Scientist: The target is UPF0235 protein D1222_01615 from Alphaproteobacteria: MRLSVRVTPNASADRIEDLTHDADGRPSLKVRVRAVPEKGKANVAVEALLAKALGLPKSAVKVVTGQASRTKGVDIETENGSAAARQIEEWMGDG

The starting binder is an antibody Fv: VH: QVQLVQSGAEVKKPGASVKVSCKASGYSSIIGREHWVRQAPGQGLEWMGRIMPFFIFKKYAPRLQDRVTMTRDTSTSTVYMELSSLRSEDTAVYYCARISISSPESYWGQGTTVTVSS VL: DVVMTQSPLSLPVTLGQPASISCKSSQSLLNSYGYYRLHWFQQRPGQSPRRLIYKGHNRASGVPDRFSGSGSGTDFTLKISRVEAEDVGVYYCMQSFQIPKTFGQGTRLEIK

Predicted starting complex, target first:
């Protein structure tokens, strides 16, 4: 499955902030990471943060689009109905 | 078995604050959102707000947002709801609930009676 | 705010007969993923609420199959196929589509 993620680098902590929406109403998960915005470092930090929060191995979470952008596409390798898939639905749900 | 256990009943005067605790016990792997809902005597249910694990921001009912604070102590598996500037209309039973939007599980605390009287 | 309107507000029922409770929302509860953000709760006398139905149609854990949810858009129904003595209480619908979450007024089910 693929998530849209908006990243704030150079933050005081690695944290998931909130759910936001783009101009088209599409959901995007706001995250902040301590890592600098240097090529690749923020992406690795985002992958590690999300893998830990979902209880997945690091290899299951990969930034696949927007590697040089604050708005990134992130692939999550998990099965339908898994604990991780249910947690993603909780994050990305309204309200 | 998972249980949500709330702190005991409280009697308060107008203008005071109250802080109600809600401790999760039993199986610790609980998915869902942590809500507070209140019920005035003889009335229906009113949603007060929710927090969620891993998220910085909280969502409160706009009518209460200036007076309510919800916090989580992860080390003790406890959530707290604090309501300030109490009024007689805040007299209610206060419930904590952990409700998943994605799965069949939900859990409710036993309720905490808060009485605001002069 | 999304207004949730229940009917009837009082529902006397004979044991073993069906019961039906209507809930109407002031706007659609269908989210961008195709899920209805509508829940049904039961509150027995002197007890905490418990969830019966989530996503409009899905039974929650431990809920007997005599309870069912149906409907779409703005119109939702909770049905009890055969009312039992333990079903006495107040039933609430709730929307989780937007902040603030809002409940219907409640429907008091009584055995006549």
């Amino acid at each position: 499955m693929r998530l849209s993620v908006r990243v704030t680098p150079n933050a005081s902590a690695d944290r998931i902030e909130d759910l936001t929406h783009d101009a088209d109403g599409r959901p995007s998960l706001k995250v902040r990471v301590r890592a600098v915005p240097e090529k690749g470092k923020a992406n690795v930090a985002v992958e590690a943060l999300l893998a830990k929060a979902l209880g997945l191995p690091k290899s299951a979470v990969k930034v696949v689009t927007g590697q040089a952008s604050r708005t990134k596409g992130v692939d999550i390798e998990t099965e339908n109905g898994s604990a991780a898939a249910r947690q993603i639905e909780e994050w990305m749900g309204d309200g | 078995q998972v249980q949500l256990v709330q702190s005991g009943a409280e009697v308060k005067k107008p203008g005071a604050s109250v802080k109600v605790s809600c401790k999760a016990s039993g199986y610790s792997s609980i998915i869902g959102r942590e809500h507070w809902v209140r019920q005035a005597p003889g009335q229906g249910l009113e949603w007060m707000g929710r927090i969620m694990p891993f998220f910085i921001f909280k969502k409160y009912a706009p009518r209460l947002q200036d007076r309510v604070t919800m916090t989580r102590d992860t080390s003790t598996s406890t959530v707290y709801m604090e309501l300030s500037s109490l009024r007689s209309e805040d007299t209610a039973v206060y419930y904590c609930a952990r409700i998943s939007i994605s799965s069949p599980e939900s859990y409710w605390g036993q309720g905490t009676t808060v009485t605001v009287s002069s | 705010d999304v207004v949730m309107t229940q009917s009837p507000l009082s529902l006397p029922v004979t044991l073993g007969q069906p019961a039906s409770i209507s809930c109407k929302s002031s706007q659609s509860l269908l989210n961008s993923y195709g899920y209805y953000r509508l829940h049904w709760f039961q509150q027995r006398p002197g007890q905490s609420p418990r969830r019966l139905i989530y996503k409009g149609h899905n039974r929650a854990s431990g809920v007997p199959d005599r309870f069912s949810g149906s409907g779409s858009g703005t119109d939702f129904t909770l049905k009890i196929s055969r009312v039992e003595a333990e079903d006495v209480g107040v039933y609430y619908c709730m929307q989780s589509f937007q902040i603030p979450k809002t409940f219907g007024q409640g429907t008091r089910l009584e055995i006549k």

Where do they meet?

Colleague: Mainly along the target's strand from Arg15 to Leu19, around Pro27, and over the helix and tail from Arg86 to Gly95. Heavy and light chain residues carry H: and L:, target residues have no prefix, and each chain is numbered sequentially. All structures and effects on binding here come from computation, not measurement.

Scientist: What does L:Ser32Tyr do in CDR-L1?

Colleague: This variant is predicted to bind more tightly and becomes the baseline, on which further edits build. Serine has no stable contact, whereas tyrosine lies against Arg26 and Pro27, probably because its ring spans a gap that serine cannot.

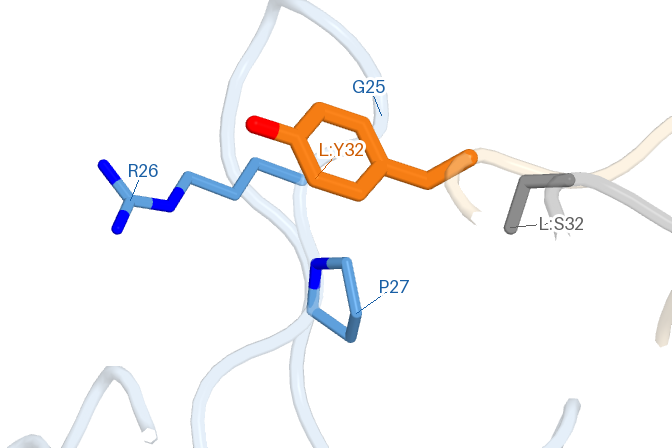
L:Ser32Tyr near Gly25, Arg26 and Pro27, with the old side chain gray, the new one orange and target residues blue. Here and below, any dashes link polar atoms that lie close in one sampled model; the text goes by what most predictions agree on, which may be fewer bonds.

Scientist: And H:Phe55Tyr/H:Ser103Ala?

Colleague: The pair is predicted to bind more weakly. In CDR-H2, phenylalanine nestles among Ile16, Asp18, Leu29 and Trp91. Tyrosine hydrogen-bonds to Trp91 but leaves Asp18 and Leu29, and neighboring backbone bonds to the strand disappear. Its hydroxyl may fit this largely hydrophobic pocket poorly, though the peripheral CDR-H3 edit could contribute.

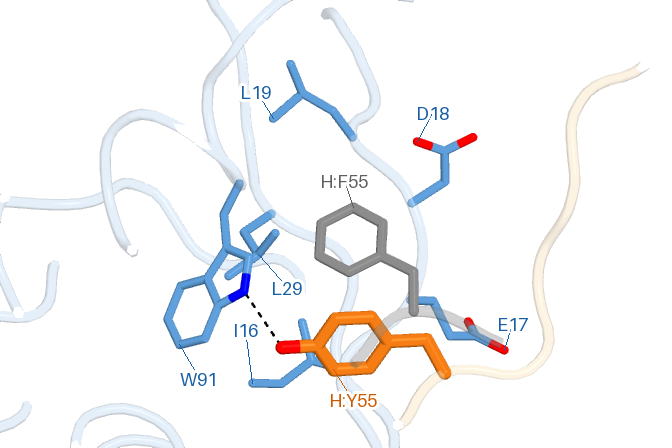
H:Phe55Tyr with Ile16, Asp18, Leu29 and Trp91.

Scientist: What about H:Arg33Gln in CDR-H1?

Colleague: It is predicted to bind much more tightly, giving a new baseline. Arginine forms a salt bridge with Asp94 and bonds to the backbone of Glu90, Asp94 and Gly95. Glutamine simply hydrogen-bonds to Asp94, while CDR-H2 gains packing against Glu90, Ala53 and Glu17. The shorter side chain may let that loop settle closer.

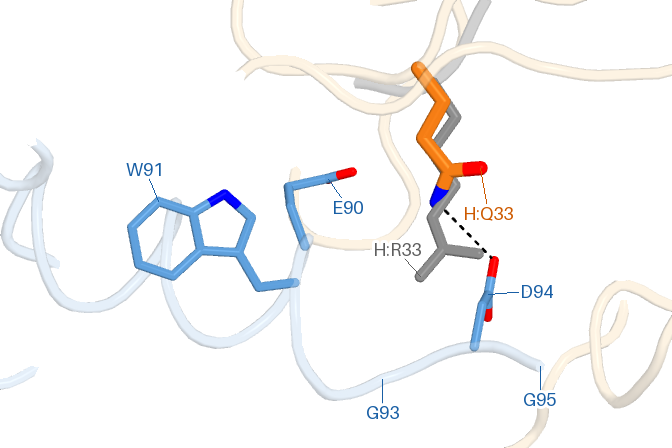
H:Arg33Gln beside Glu90, Asp94 and Gly95.

Scientist: How does H:Phe57Trp fare?

Colleague: Predicted binding is much weaker. Either ring at this CDR-H2 position touches Glu17 and Asp18, but tryptophan loses the backbone hydrogen bond to Glu17. Its bulk may disturb the loop's pairing with the strand.

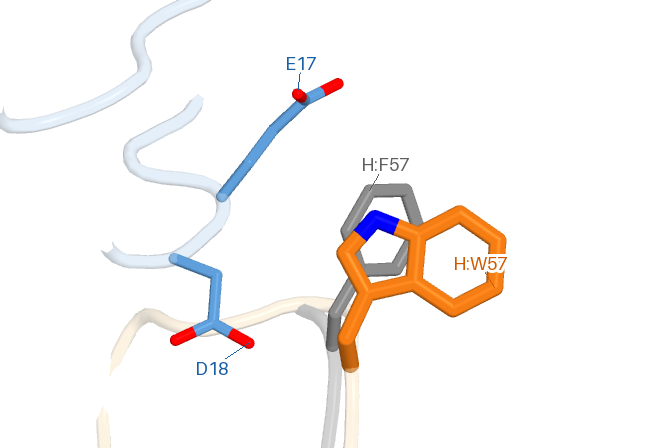
H:Phe57Trp alongside Glu17 and Asp18.

Scientist: And H:Lys59Arg, in the same loop?

Colleague: It is predicted to bind about as tightly, so lysine stays. Both positive side chains form a salt bridge with Asp18, and an added bridge from H:Arg50 brings no evident benefit.

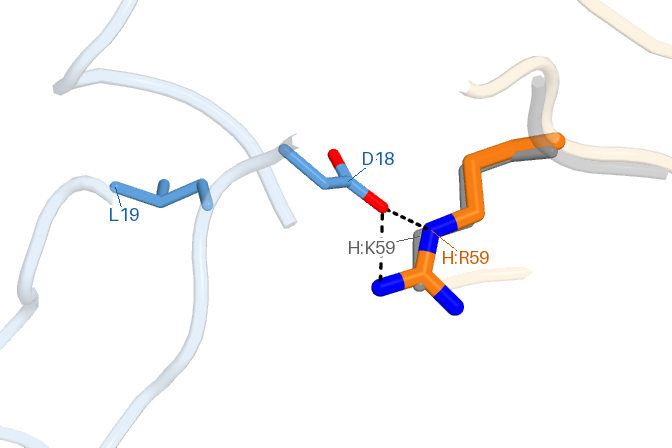
H:Lys59Arg near Asp18 and Leu19.

Scientist: What happens with H:Ile56Asp/H:Ile101Gly?

Colleague: This variant is predicted to bind far more weakly. In the baseline, H:Ile56 pairs with the strand's backbone and touches Arg15 and Glu17, while H:Ile101 in CDR-H3 rests on Glu90, Gly93 and Asp94. The variant cannot be placed reliably, so repulsion between aspartate and Glu17, or packing lost with glycine, remains conjecture.

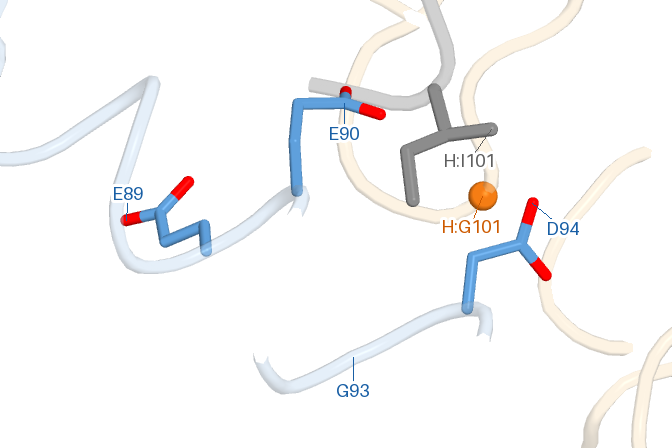
H:Ile101Gly with Glu90, Gly93 and Asp94.

Scientist: What about H:Ser102Tyr in CDR-H3?

Colleague: Much weaker binding is predicted. Serine hydrogen-bonds to Glu90 and the backbone of Arg86. Tyrosine keeps the main-chain bond to Glu90 and reaches Gly93 but forfeits the other bonds, and CDR-H2 loses some helix packing. The ring is probably too large here.

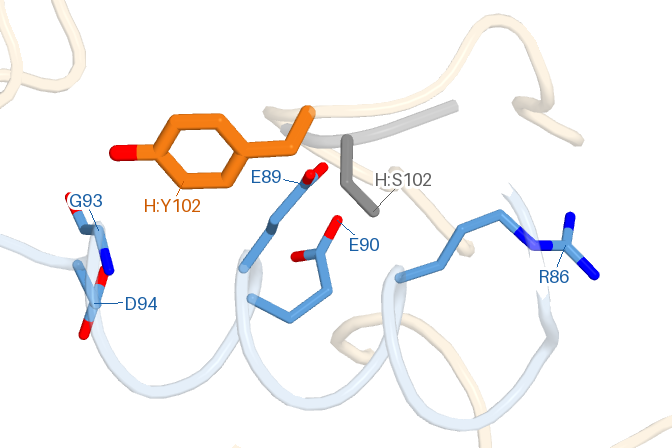
H:Ser102Tyr beside Arg86, Glu89, Glu90 and Gly93.

Scientist: And H:Ile56Val/L:Tyr33Phe?

Colleague: Together they are predicted to bind more weakly. Valine preserves the strand contacts, and phenylalanine still meets Pro27 and Met92. H:Phe54 loses touch with Gln87, but the contacts do not clearly explain the result or implicate either edit.

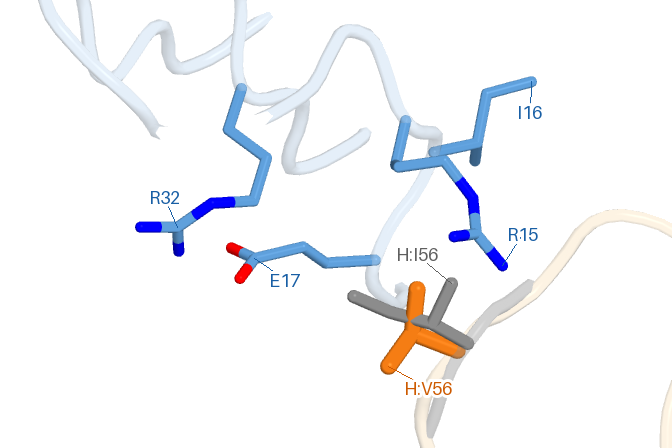
H:Ile56Val alongside Arg15, Ile16 and Glu17.

Scientist: How about H:Ser100Leu/L:Asn31Tyr?

Colleague: This pair is predicted to bind more tightly, and both edits join the baseline. Leucine in CDR-H3 trades a hydrogen bond to Glu90 for packing. In CDR-L1, asparagine bonds only to the Gly93 backbone, whereas tyrosine lies against His21, Pro27, Met92 and Gly93 and hydrogen-bonds to His21 and the Met92 backbone. That broader coverage may outweigh polar contacts lost at H:Ser102 and L:Arg37, although neither edit can be credited alone.

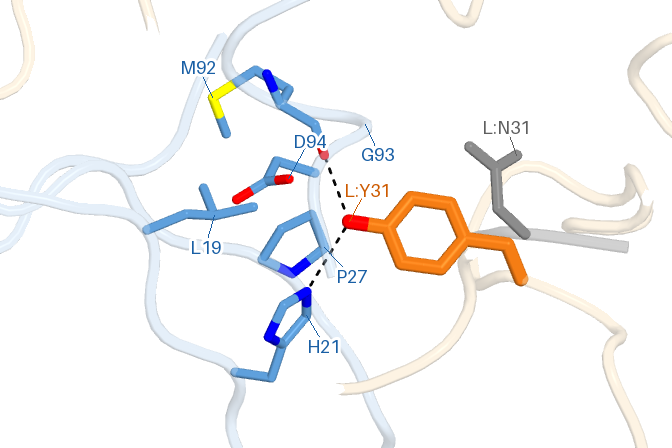
L:Asn31Tyr with His21, Pro27, Met92 and Gly93.

Scientist: What does H:Gln33His/H:Ile101Arg do?

Colleague: It is predicted to bind much more weakly. Glutamine bonds to Asp94 and isoleucine contacts Glu90 and Gly93, but no dependable arrangement emerges for their replacements. Crowding near the helix end is only a guess.

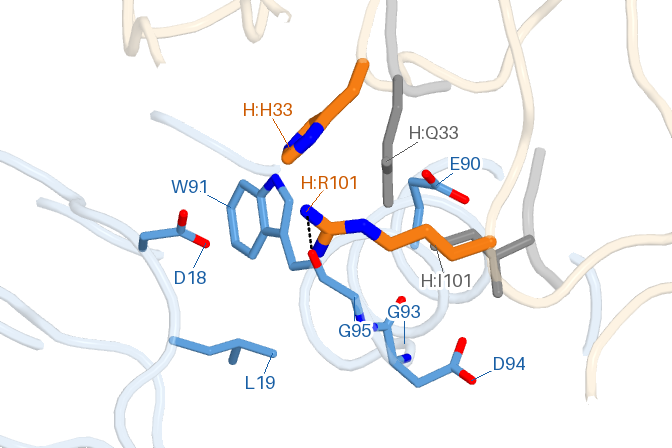
H:Gln33His/H:Ile101Arg near Glu90, Gly93 and Asp94.

Scientist: And H:Phe54Leu in CDR-H2?

Colleague: Predicted binding is essentially unchanged, so the baseline stands. Leucine keeps the contact with Ala53 while giving up Gln87 and Trp91, suggesting that this ring is dispensable.

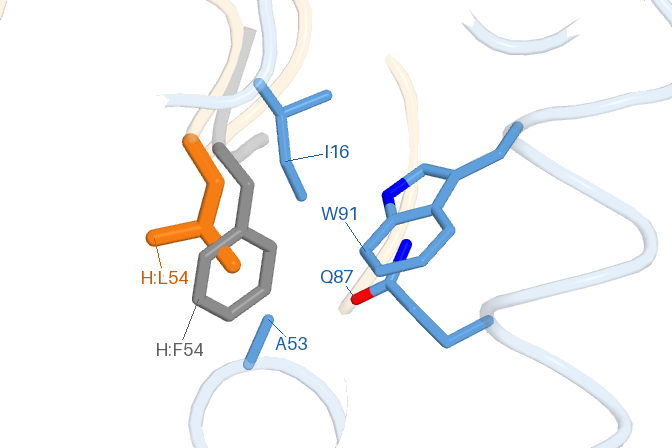
H:Phe54Leu with Ala53, Gln87 and Trp91.

Scientist: What about H:Gly32Leu/L:Tyr32Asn?

Colleague: That variant is predicted to bind far more weakly. Asparagine loses tyrosine's hold on Gly25, Arg26 and Pro27. In CDR-H1, glycine grazes Glu90, leucine finds no lasting partner, and neighboring H:Gln33 switches from Asp94 to Glu90. Lost ring packing, a distorted heavy-chain loop or both could be responsible.

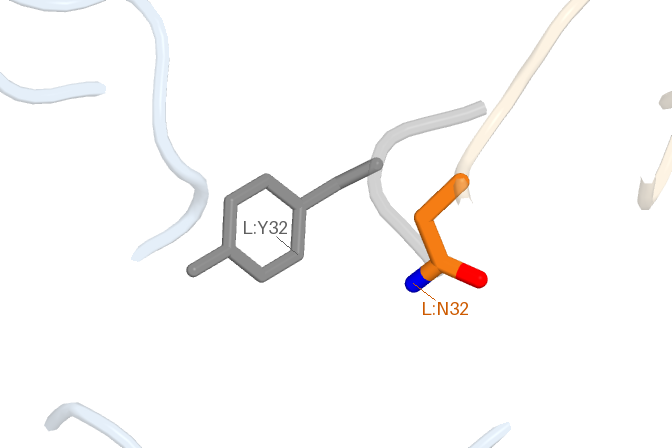
L:Tyr32Asn, with the old binder overlaid on the new pose and no target residue near enough to draw.

Scientist: How does H:Phe55Leu fare?

Colleague: It is predicted to bind more weakly. Leucine retains Ile16, Asp18 and Trp91 but no longer reaches Glu17, Leu19 or Leu29. Being hydrophobic seems insufficient without the ring's size and shape.

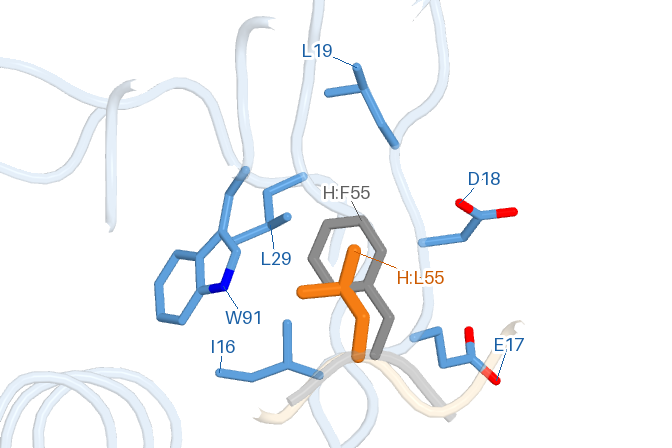
H:Phe55Leu with Ile16, Leu19, Leu29 and Trp91.

Scientist: And L:Arg37Tyr in CDR-L1?

Colleague: The prediction is much weaker binding. Arginine touches Gly93 and bonds to its backbone, while tyrosine makes no persistent contact, and L:Tyr31 loses its bond to His21. A long, positive side chain probably suits the exposed carbonyls at the helix end.

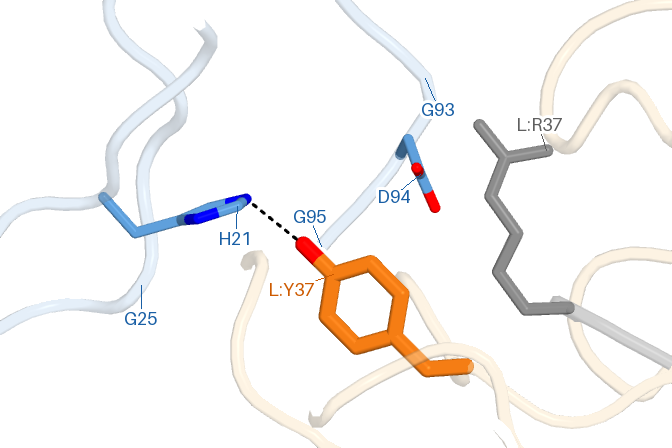
L:Arg37Tyr with His21, Gly93 and Asp94.

Scientist: What happens with H:Phe55Pro?

Colleague: It is predicted to bind far more weakly. Of phenylalanine's partners, only Ile16 and Trp91 remain, and H:Pro53 loses its backbone bond to Trp91. Proline likely underfills the pocket and constrains the loop.

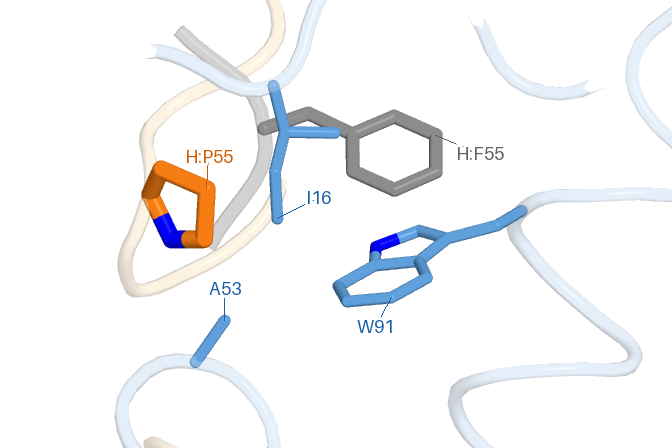
H:Phe55Pro near Ile16, Ala53 and Trp91, with the old binder overlaid on the new pose.

Scientist: And H:Phe55Met/L:Ile99Ser?

Colleague: The pair is predicted to bind more weakly. Methionine keeps only Asp18 and Trp91. In CDR-L3, serine bonds to the backbone of Gly95, which isoleucine merely brushes. Poorer pocket filling plausibly outweighs that gain, though the edits' effects cannot be separated.

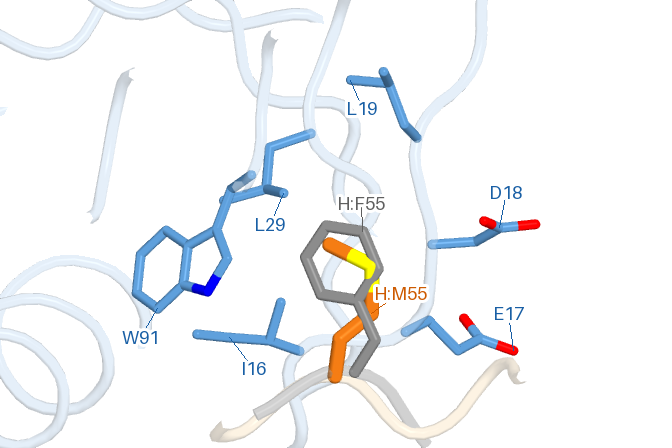
H:Phe55Met with Ile16, Asp18, Leu29 and Trp91.

Scientist: Which design is best overall?

Colleague: The one carrying H:Arg33Gln/H:Ser100Leu/L:Asn31Tyr/L:Ser32Tyr, which has a confidently modelled interface and is predicted to bind much more tightly than the start: VH: QVQLVQSGAEVKKPGASVKVSCKASGYSSIIGQEHWVRQAPGQGLEWMGRIMPFFIFKKYAPRLQDRVTMTRDTSTSTVYMELSSLRSEDTAVYYCARILISSPESYWGQGTTVTVSS VL: DVVMTQSPLSLPVTLGQPASISCKSSQSLLYYYGYYRLHWFQQRPGQSPRRLIYKGHNRASGVPDRFSGSGSGTDFTLKISRVEAEDVGVYYCMQSFQIPKTFGQGTRLEIK

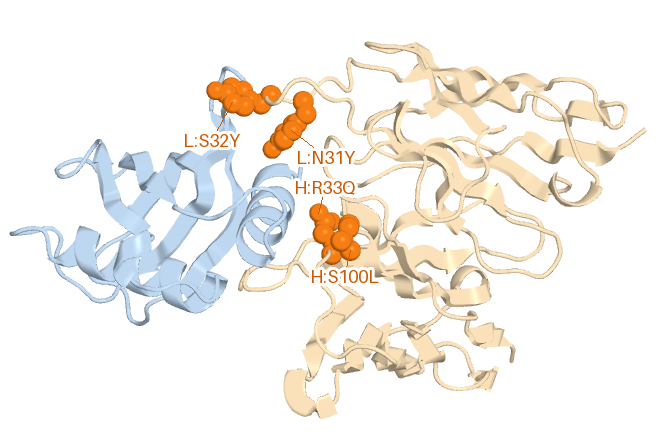
The final complex, with the target pale blue, the binder pale orange and the changed side chains as orange spheres.

Scientist: So what does this target want from a binder?

Colleague: Along the strand, the predictions favor H:Phe55 filling the pocket between Ile16, Leu29 and Trp91, backbone pairing through H:Ile56 and H:Phe57, and lysine or arginine at H:59 facing Asp18. At the helix and tail, they favor neutral H:Gln33 bonding to Asp94, H:Ile101 and a small H:Ser102 beside Glu90, and L:Arg37 reaching Gly93. Around Pro27 they favor CDR-L1 tyrosines, with L:Tyr31 supported only together with H:Leu100.

They argue against replacing H:Phe55, although its neighbor H:Phe54 tolerates leucine. They also disfavor tryptophan at H:57 and tyrosine at H:102 or L:37. Added rings seem to help where they reach uncovered target surface, and to hurt where they cost hydrogen bonds to the target's backbone without making new ones.